The nanobody covered a surface of a DUF4488 domain-containing protein from Bacteroidota where a helical stretch, bearing both acidic and hydrophobic side chains, met methionine-rich strands and their neighbouring loops.

The target sequence was: MKTITLTLLLLIHPVHVSLTGIDYDGVKRVWSVFVKVWSDDLEADMNLGMSDGSEITGSTEERYFLYLTDRVMIMEDGKPVSMELISAGVDGLEHRFTLRAKGRKGVKDVTVMNRIMTRLYEDQANMLIFGYEGMEEGYRFTVTDTLKSYLVK

The starting nanobody was: QVQLVESGGALVQPGGSLRLSCAASGRTSSITDMRWYRQAPGKEREWVAYISSSDGFTLYEDSVKGRFTISRDDARNTVYLQMNSLKPEDTAVYYCAARSVTGSSSDLYWGQGTQVTVSS

This is the structural model for those sequences.
Amino acid sequence: MKTITLTLLLLIHPVHVSLTGIDYDGVKRVWSVFVKVWSDDLEADMNLGMSDGSEITGSTEERYFLYLTDRVMIMEDGKPVSMELISAGVDGLEHRFTLRAKGRKGVKDVTVMNRIMTRLYEDQANMLIFGYEGMEEGYRFTVTDTLKSYLVK
Amino acid sequence: QVQLVESGGALVQPGGSLRLSCAASGRTSSITDMRWYRQAPGKEREWVAYISSSDGFTLYEDSVKGRFTISRDDARNTVYLQMNSLKPEDTAVYYCAARSVTGSSSDLYWGQGTQVTVSS
Repeated sequence: MKTITLTLLLLIHPVHVSLTGIDYDGVKRVWSVFVKVWSDDLEADMNLGMSDGSEITGSTEERYFLYLTDRVMIMEDGKPVSMELISAGVDGLEHRFTLRAKGRKGVKDVTVMNRIMTRLYEDQANMLIFGYEGMEEGYRFTVTDTLKSYLVK
Repeated sequence: QVQLVESGGALVQPGGSLRLSCAASGRTSSITDMRWYRQAPGKEREWVAYISSSDGFTLYEDSVKGRFTISRDDARNTVYLQMNSLKPEDTAVYYCAARSVTGSSSDLYWGQGTQVTVSS
């Protein structure tokens, strides 16, 4: 690969960011999760995960689900929540995902982990919009700050 | 589809060390992460440690952080829990768990458990 070609590619790449929306509906006791990432960053980071010597059998959807649920986690009072993938799609240069999970009653603390692409880029910024029973709050995860806790009692 | 077998539970003195092992077999290629849980008498089973299958990221419950280390031997589909500076409150049955992806959901598979007792 020529040096000029590499430099040009770096100049046209977007900033290293992702967006995650997490919302808890206390009446239905359901977590809704939305993730938006650059498609080329997603493929690059997933390819790094595939270098562990094992071949993962399954659809593209299964591979996305594995990646997302390993990089994004919700913990209720220190207990990981089990998510399922509802939809995945491409919109322009981005992939968009919707996930869902059942929540527990009487939770006091919620911790969100987000480490999307932190293995790929030292300057990755993972933006969060956290909603809990009508309240909303933003947060910015970095490679050294991948956990955020909320007192929700 | 996934079978887990723990070993290494024993009686140890306070301040001692112990290493637990968990061997996974069956459909291991779909395992996304492995975890340790523990259950003390009369208490609910609680999460202890987590390790990602894809990049080896680890996470620990606060009371064991700095004392316990989870690790994985991918070649043998085996996960370890190194427990140092053991305290009487670490006494519990320790369970290995594996999360396996199928389609758009996942299942959590459990081992039978191994007893750890920390006592003078």

All structures were computed, and every effect reported here rests on a structure prediction model's rating of the interface, not on measurement. Each mutant was built from and compared with the working design, the best one so far. Residues belong to the nanobody unless assigned to the target.

The first mutant, G103->A, altered a CDR3 glycine whose backbone hydrogen-bonded to target E62. Predicted binding was far weaker. No reliable complex emerged, but the loop may have lacked room for a methyl group or needed a conformation that favours glycine.

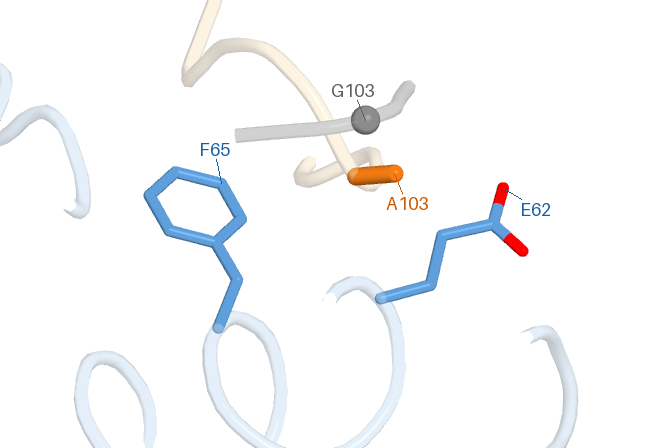
G103->A is shown near target E62 and F65, with the old residue in gray, the new in orange and the target's residues in blue. The close-ups each come from a single predicted structure, whose polar contacts are dashed; only those that persist from model to model count as bonds in the text.

R99->Q + G103->Y + S106->I changed the same glycine along with R99, which hydrogen-bonded to target T69, and S106, which lay against target F65. The combination was predicted to diminish binding greatly. Its placement was uncertain, and losing the glycine could alone have accounted for the result.

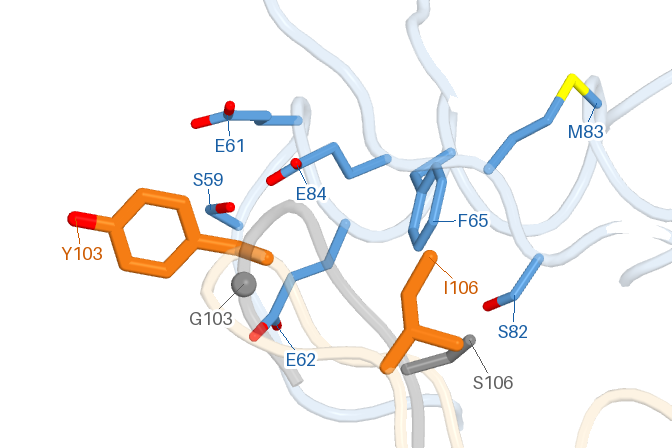
G103->Y and S106->I are laid onto the working design's pose near target E61, E62, F65 and M83.

In CDR2, F57->Q replaced a ring that rested on target M113 and R115. Predicted binding was much weaker, with no well-defined pose. A flexible amide was probably a poor stand-in for an aromatic face against methionine and arginine.

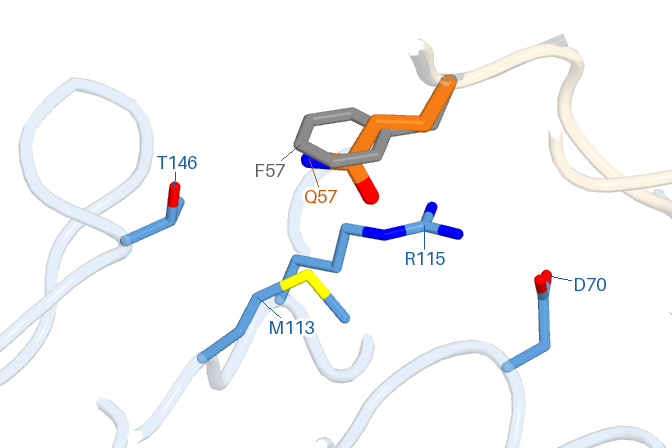
F57->Q is overlaid on the working design's pose beside target M113 and R115.

S54->G + F57->M + S105->G removed that ring, a hydroxyl bonded to target R71, and a serine that grazed target F65 and E84. These substitutions were predicted to diminish binding sharply. With no dependable structure, the effect of lost contacts could not be separated from that of added loop flexibility.

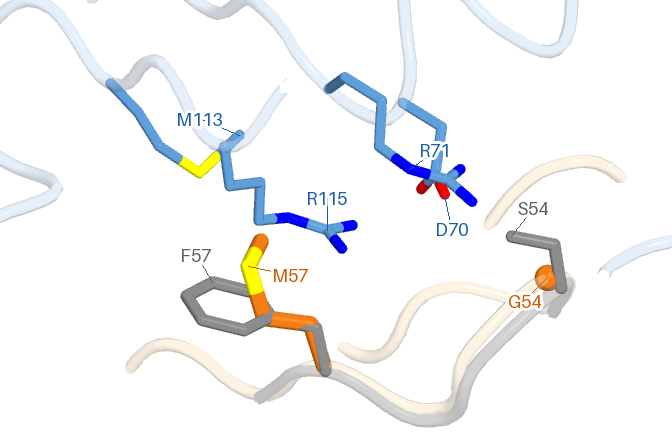
F57->M and S54->G appear on the working design's pose with target D70, R71, M113 and R115.

In R35->W + D55->Y + L59->V, the original R35 skimmed target P80, D55 formed a salt bridge with target R115, and L59 leaned on target L147. Predicted binding was far weaker and the pose unresolved. The lost charge pair, the bulky rings or the shorter reach of valine could each have contributed.

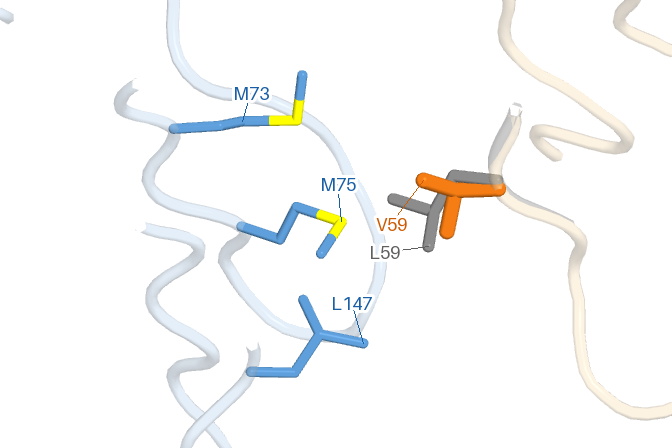
L59->V is placed on the working design's pose near target M73, M75 and L147.

F57->N put a short amide in place of the ring contacting target M113 and R115. It was predicted to diminish binding severely, leaving no credible pose. Like glutamine, asparagine suggested that polar side chains suited this patch poorly.

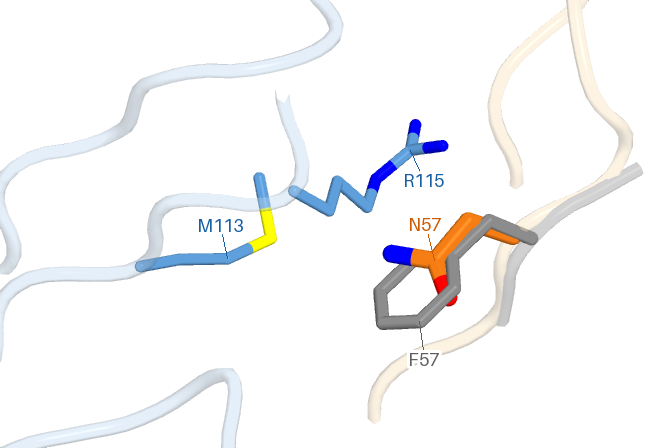
F57->N is superimposed on the working design's pose beside target M113 and R115.

F57->A + R99->L + S105->H altered the same ring, the arginine bonded to target T69, and the serine near target E84. Predicted binding was weaker, though a complex was still modelled. A57 kept contact with target R115 but not M113, L99 scarcely reached target T69, and H105 met target E84. Y50 gained contacts with target M113 and R115, perhaps partly covering for the missing ring.

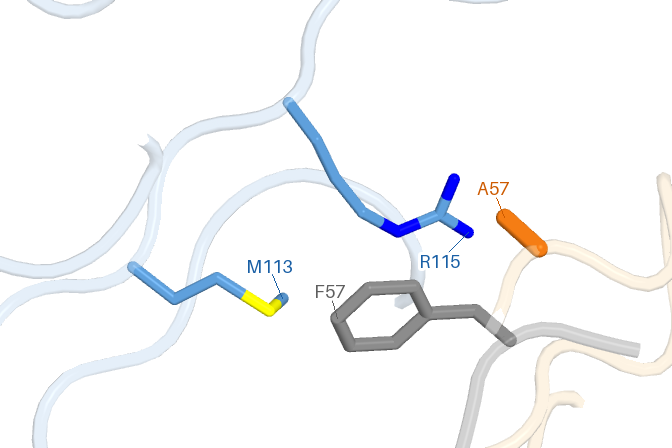
F57->A is shown with target M113 and R115.

Y50->M + F57->D + S104->L replaced the ring together with Y50, which bonded to target D70 and touched target M73, and S104, whose backbone paired with that of target L85. Predicted binding was much weaker, and the nanobody could not be placed reliably. A carboxylate at position 57 was a plausible cause, given the amide results.

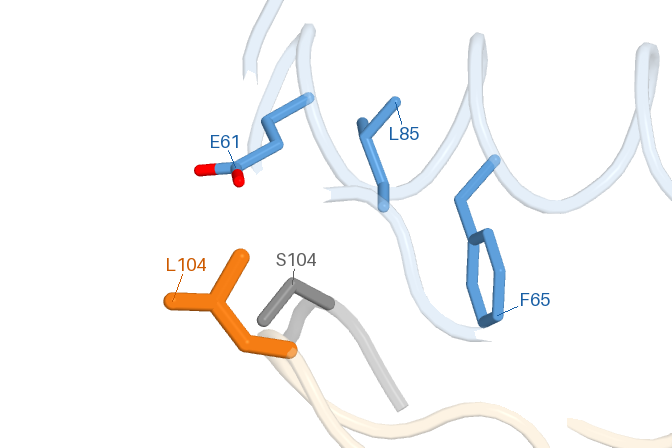
S104->L is laid onto the working design's pose near target E61, F65 and L85.

S54->G + G103->T + S104->G changed residues hydrogen-bonded to target R71, E62 and L85, respectively. The mutant was predicted to diminish binding greatly and gave no trustworthy pose. Threonine probably fitted position 103 no better than alanine, although its effect was not isolated.

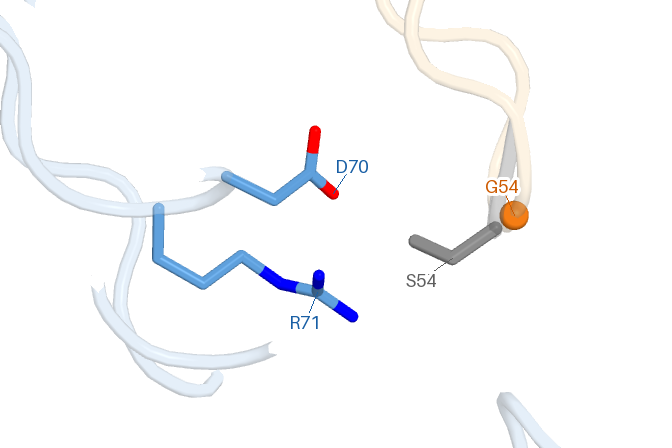
S54->G appears on the working design's pose beside target D70 and R71.

S52->G removed a CDR2 hydroxyl that hydrogen-bonded to target D70. Predicted binding was far weaker. No clear pose remained, suggesting that the serine anchored the loop to this carboxylate, that glycine loosened the loop, or both.

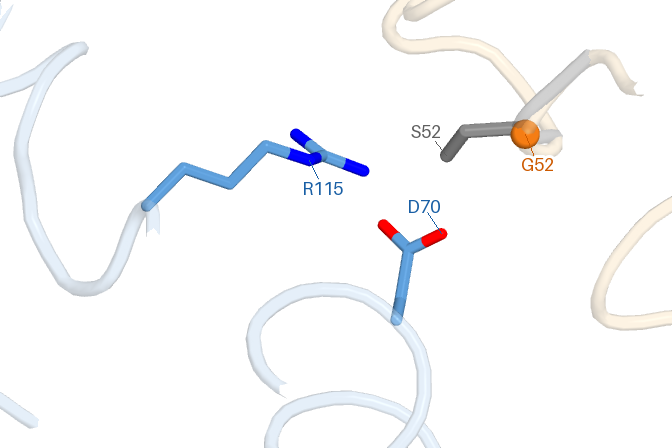
S52->G is overlaid on the working design's pose with target D70 and R115.

S104->G stripped the side chain from the residue that touched and paired backbones with target L85. This was predicted to diminish binding steeply, with the pose left uncertain. Glycine can still form backbone hydrogen bonds, so lost packing or greater flexibility was the likelier explanation.

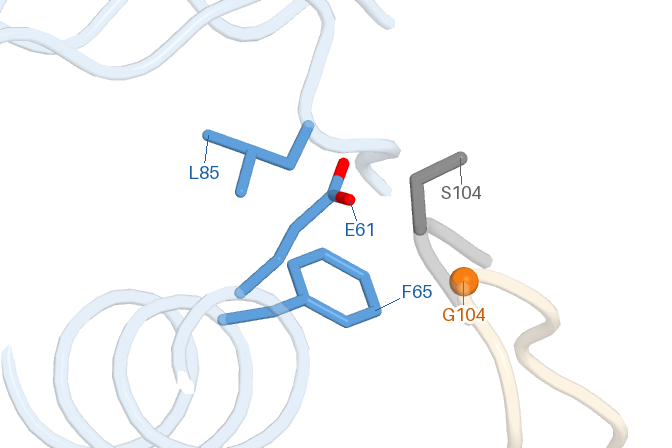
S104->G is placed on the working design's pose near target E61, F65 and L85.

R35->H + Y50->R + S106->I changed residues lying by target P80, by target D70 and M73, and by target F65, respectively. Predicted binding was essentially unchanged, and the starting sequence remained the working design. H35 met target M73, I106 lay against target F65 and T69, and R50 formed a salt bridge with target D70 but approached the like charge of target R115. That repulsion, and lost packing on target L66 and P80, may have offset the gains.

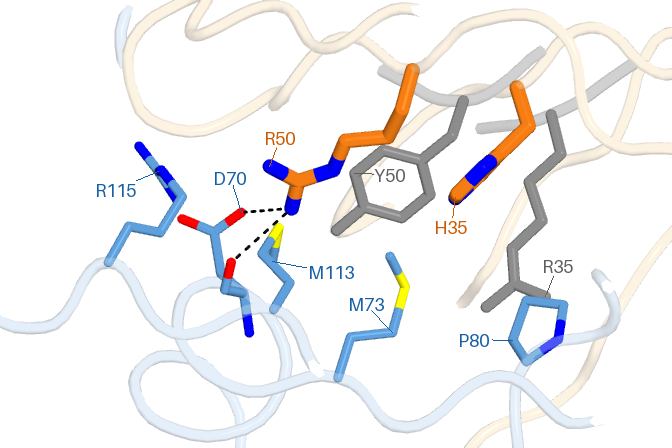
Y50->R and R35->H are shown among target D70, M73, P80, M113 and R115.

S104->L, on its own, enlarged the residue paired with target L85. It was predicted to boost binding greatly, and this mutant became the working design. Leucine kept the backbone bond and packed against target E61, E62 and L85, probably burying the aliphatic parts of the glutamates. Elsewhere, Y37 gained a hydrogen bond to the backbone of target G78, while E44 lost its salt bridge to target K79 and Y50 its bond to target D70. The benefit had apparently been masked earlier by Y50->M + F57->D.

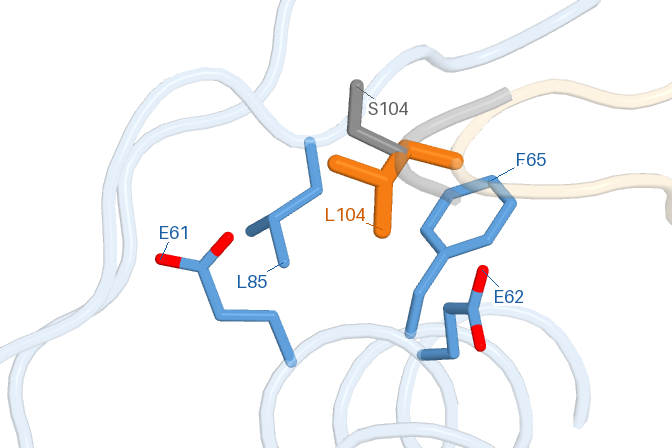
S104->L is shown with target E61, E62, F65 and L85.

With L104 retained, D55->W + F57->L + S105->F replaced two residues contacting target R115 and a serine that brushed target F65, M83 and E84. Predicted binding was much weaker, without a convincing pose. Either the lost contacts with the arginine or crowding by the new rings might have been responsible.

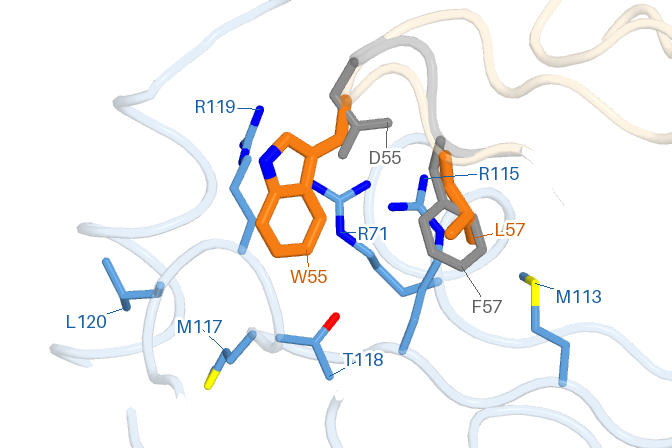
D55->W and F57->L are laid onto the working design's pose near target R71, M113, R115 and R119.

D55->N neutralised an aspartate that paired with target R115 and touched target R119, but also sat close to the acidic target D70. The substitution was predicted to diminish binding sharply, and no reliable pose resulted. Because asparagine is nearly the same size, attraction to the arginines probably mattered more than repulsion from the nearby acid.

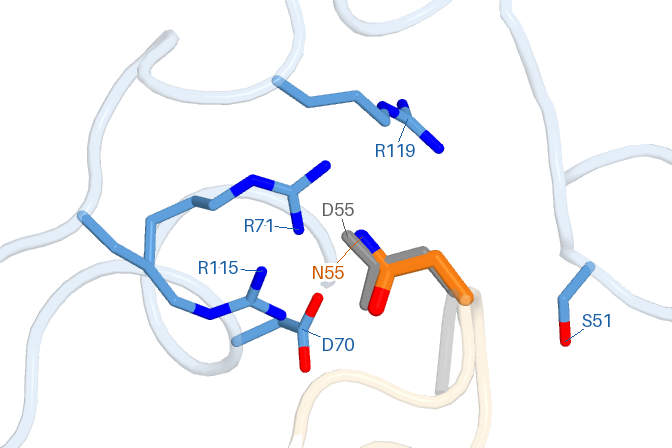
D55->N appears on the working design's pose with target D70, R71, R115 and R119.

T32->V + R35->M + Y50->K changed residues that in the working design touched target L66, target M73 and P80, and target M73, respectively. Predicted binding was stronger, and all three substitutions were kept. V32 now lay against target T69 and D70, M35 against target P80, and K50 against target M73, while S54 gained a hydrogen bond to target R115. A less polar CDR1 may have suited this surface, but no single substitution could be credited.

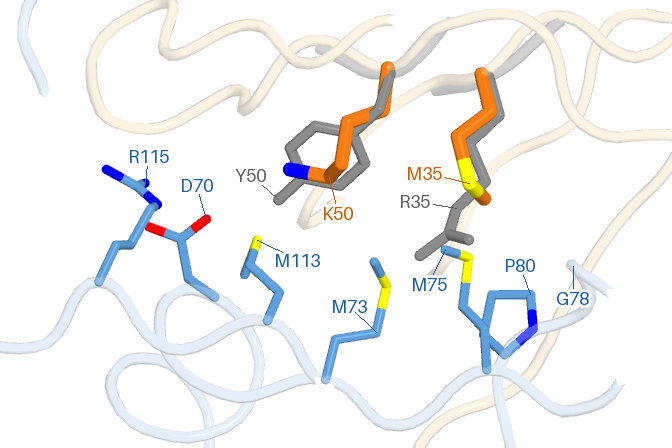
Y50->K and R35->M are shown among target D70, M73, M75 and P80.

The best design overall carried T32->V + R35->M + Y50->K + S104->L, with a confidently modelled interface and far stronger predicted binding than the start. Its sequence was: QVQLVESGGALVQPGGSLRLSCAASGRTSSIVDMMWYRQAPGKEREWVAKISSSDGFTLYEDSVKGRFTISRDDARNTVYLQMNSLKPEDTAVYYCAARSVTGLSSDLYWGQGTQVTVSS

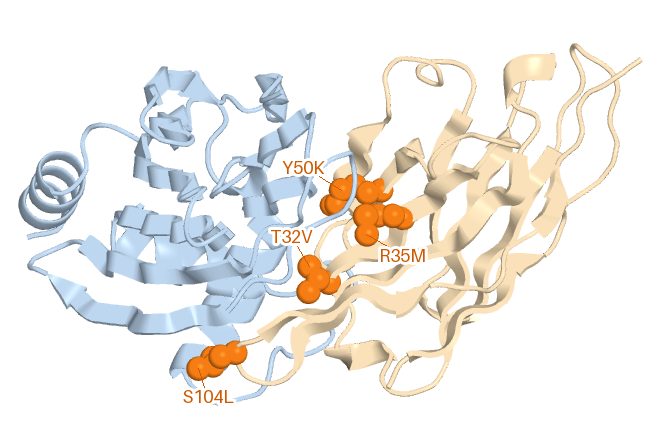
The whole final complex is shown with the target in pale blue, the nanobody in pale orange and the side chains that differ from the start as orange spheres.

Against this target, the predictions favoured a CDR3 with glycine at 103 and leucine at 104, the latter combining a backbone bond to target L85 with packing against the helix. In CDR2 they favoured a hydroxyl at 52 for target D70, and a negative charge at 55 and phenylalanine at 57 for target R115. Positions 32, 35 and 50 were more accommodating, with valine, methionine and lysine preferred as a set. The predictions argued against adding a side chain at 103, placing glycine at 52 or 104, neutralising 55, or making 57 polar.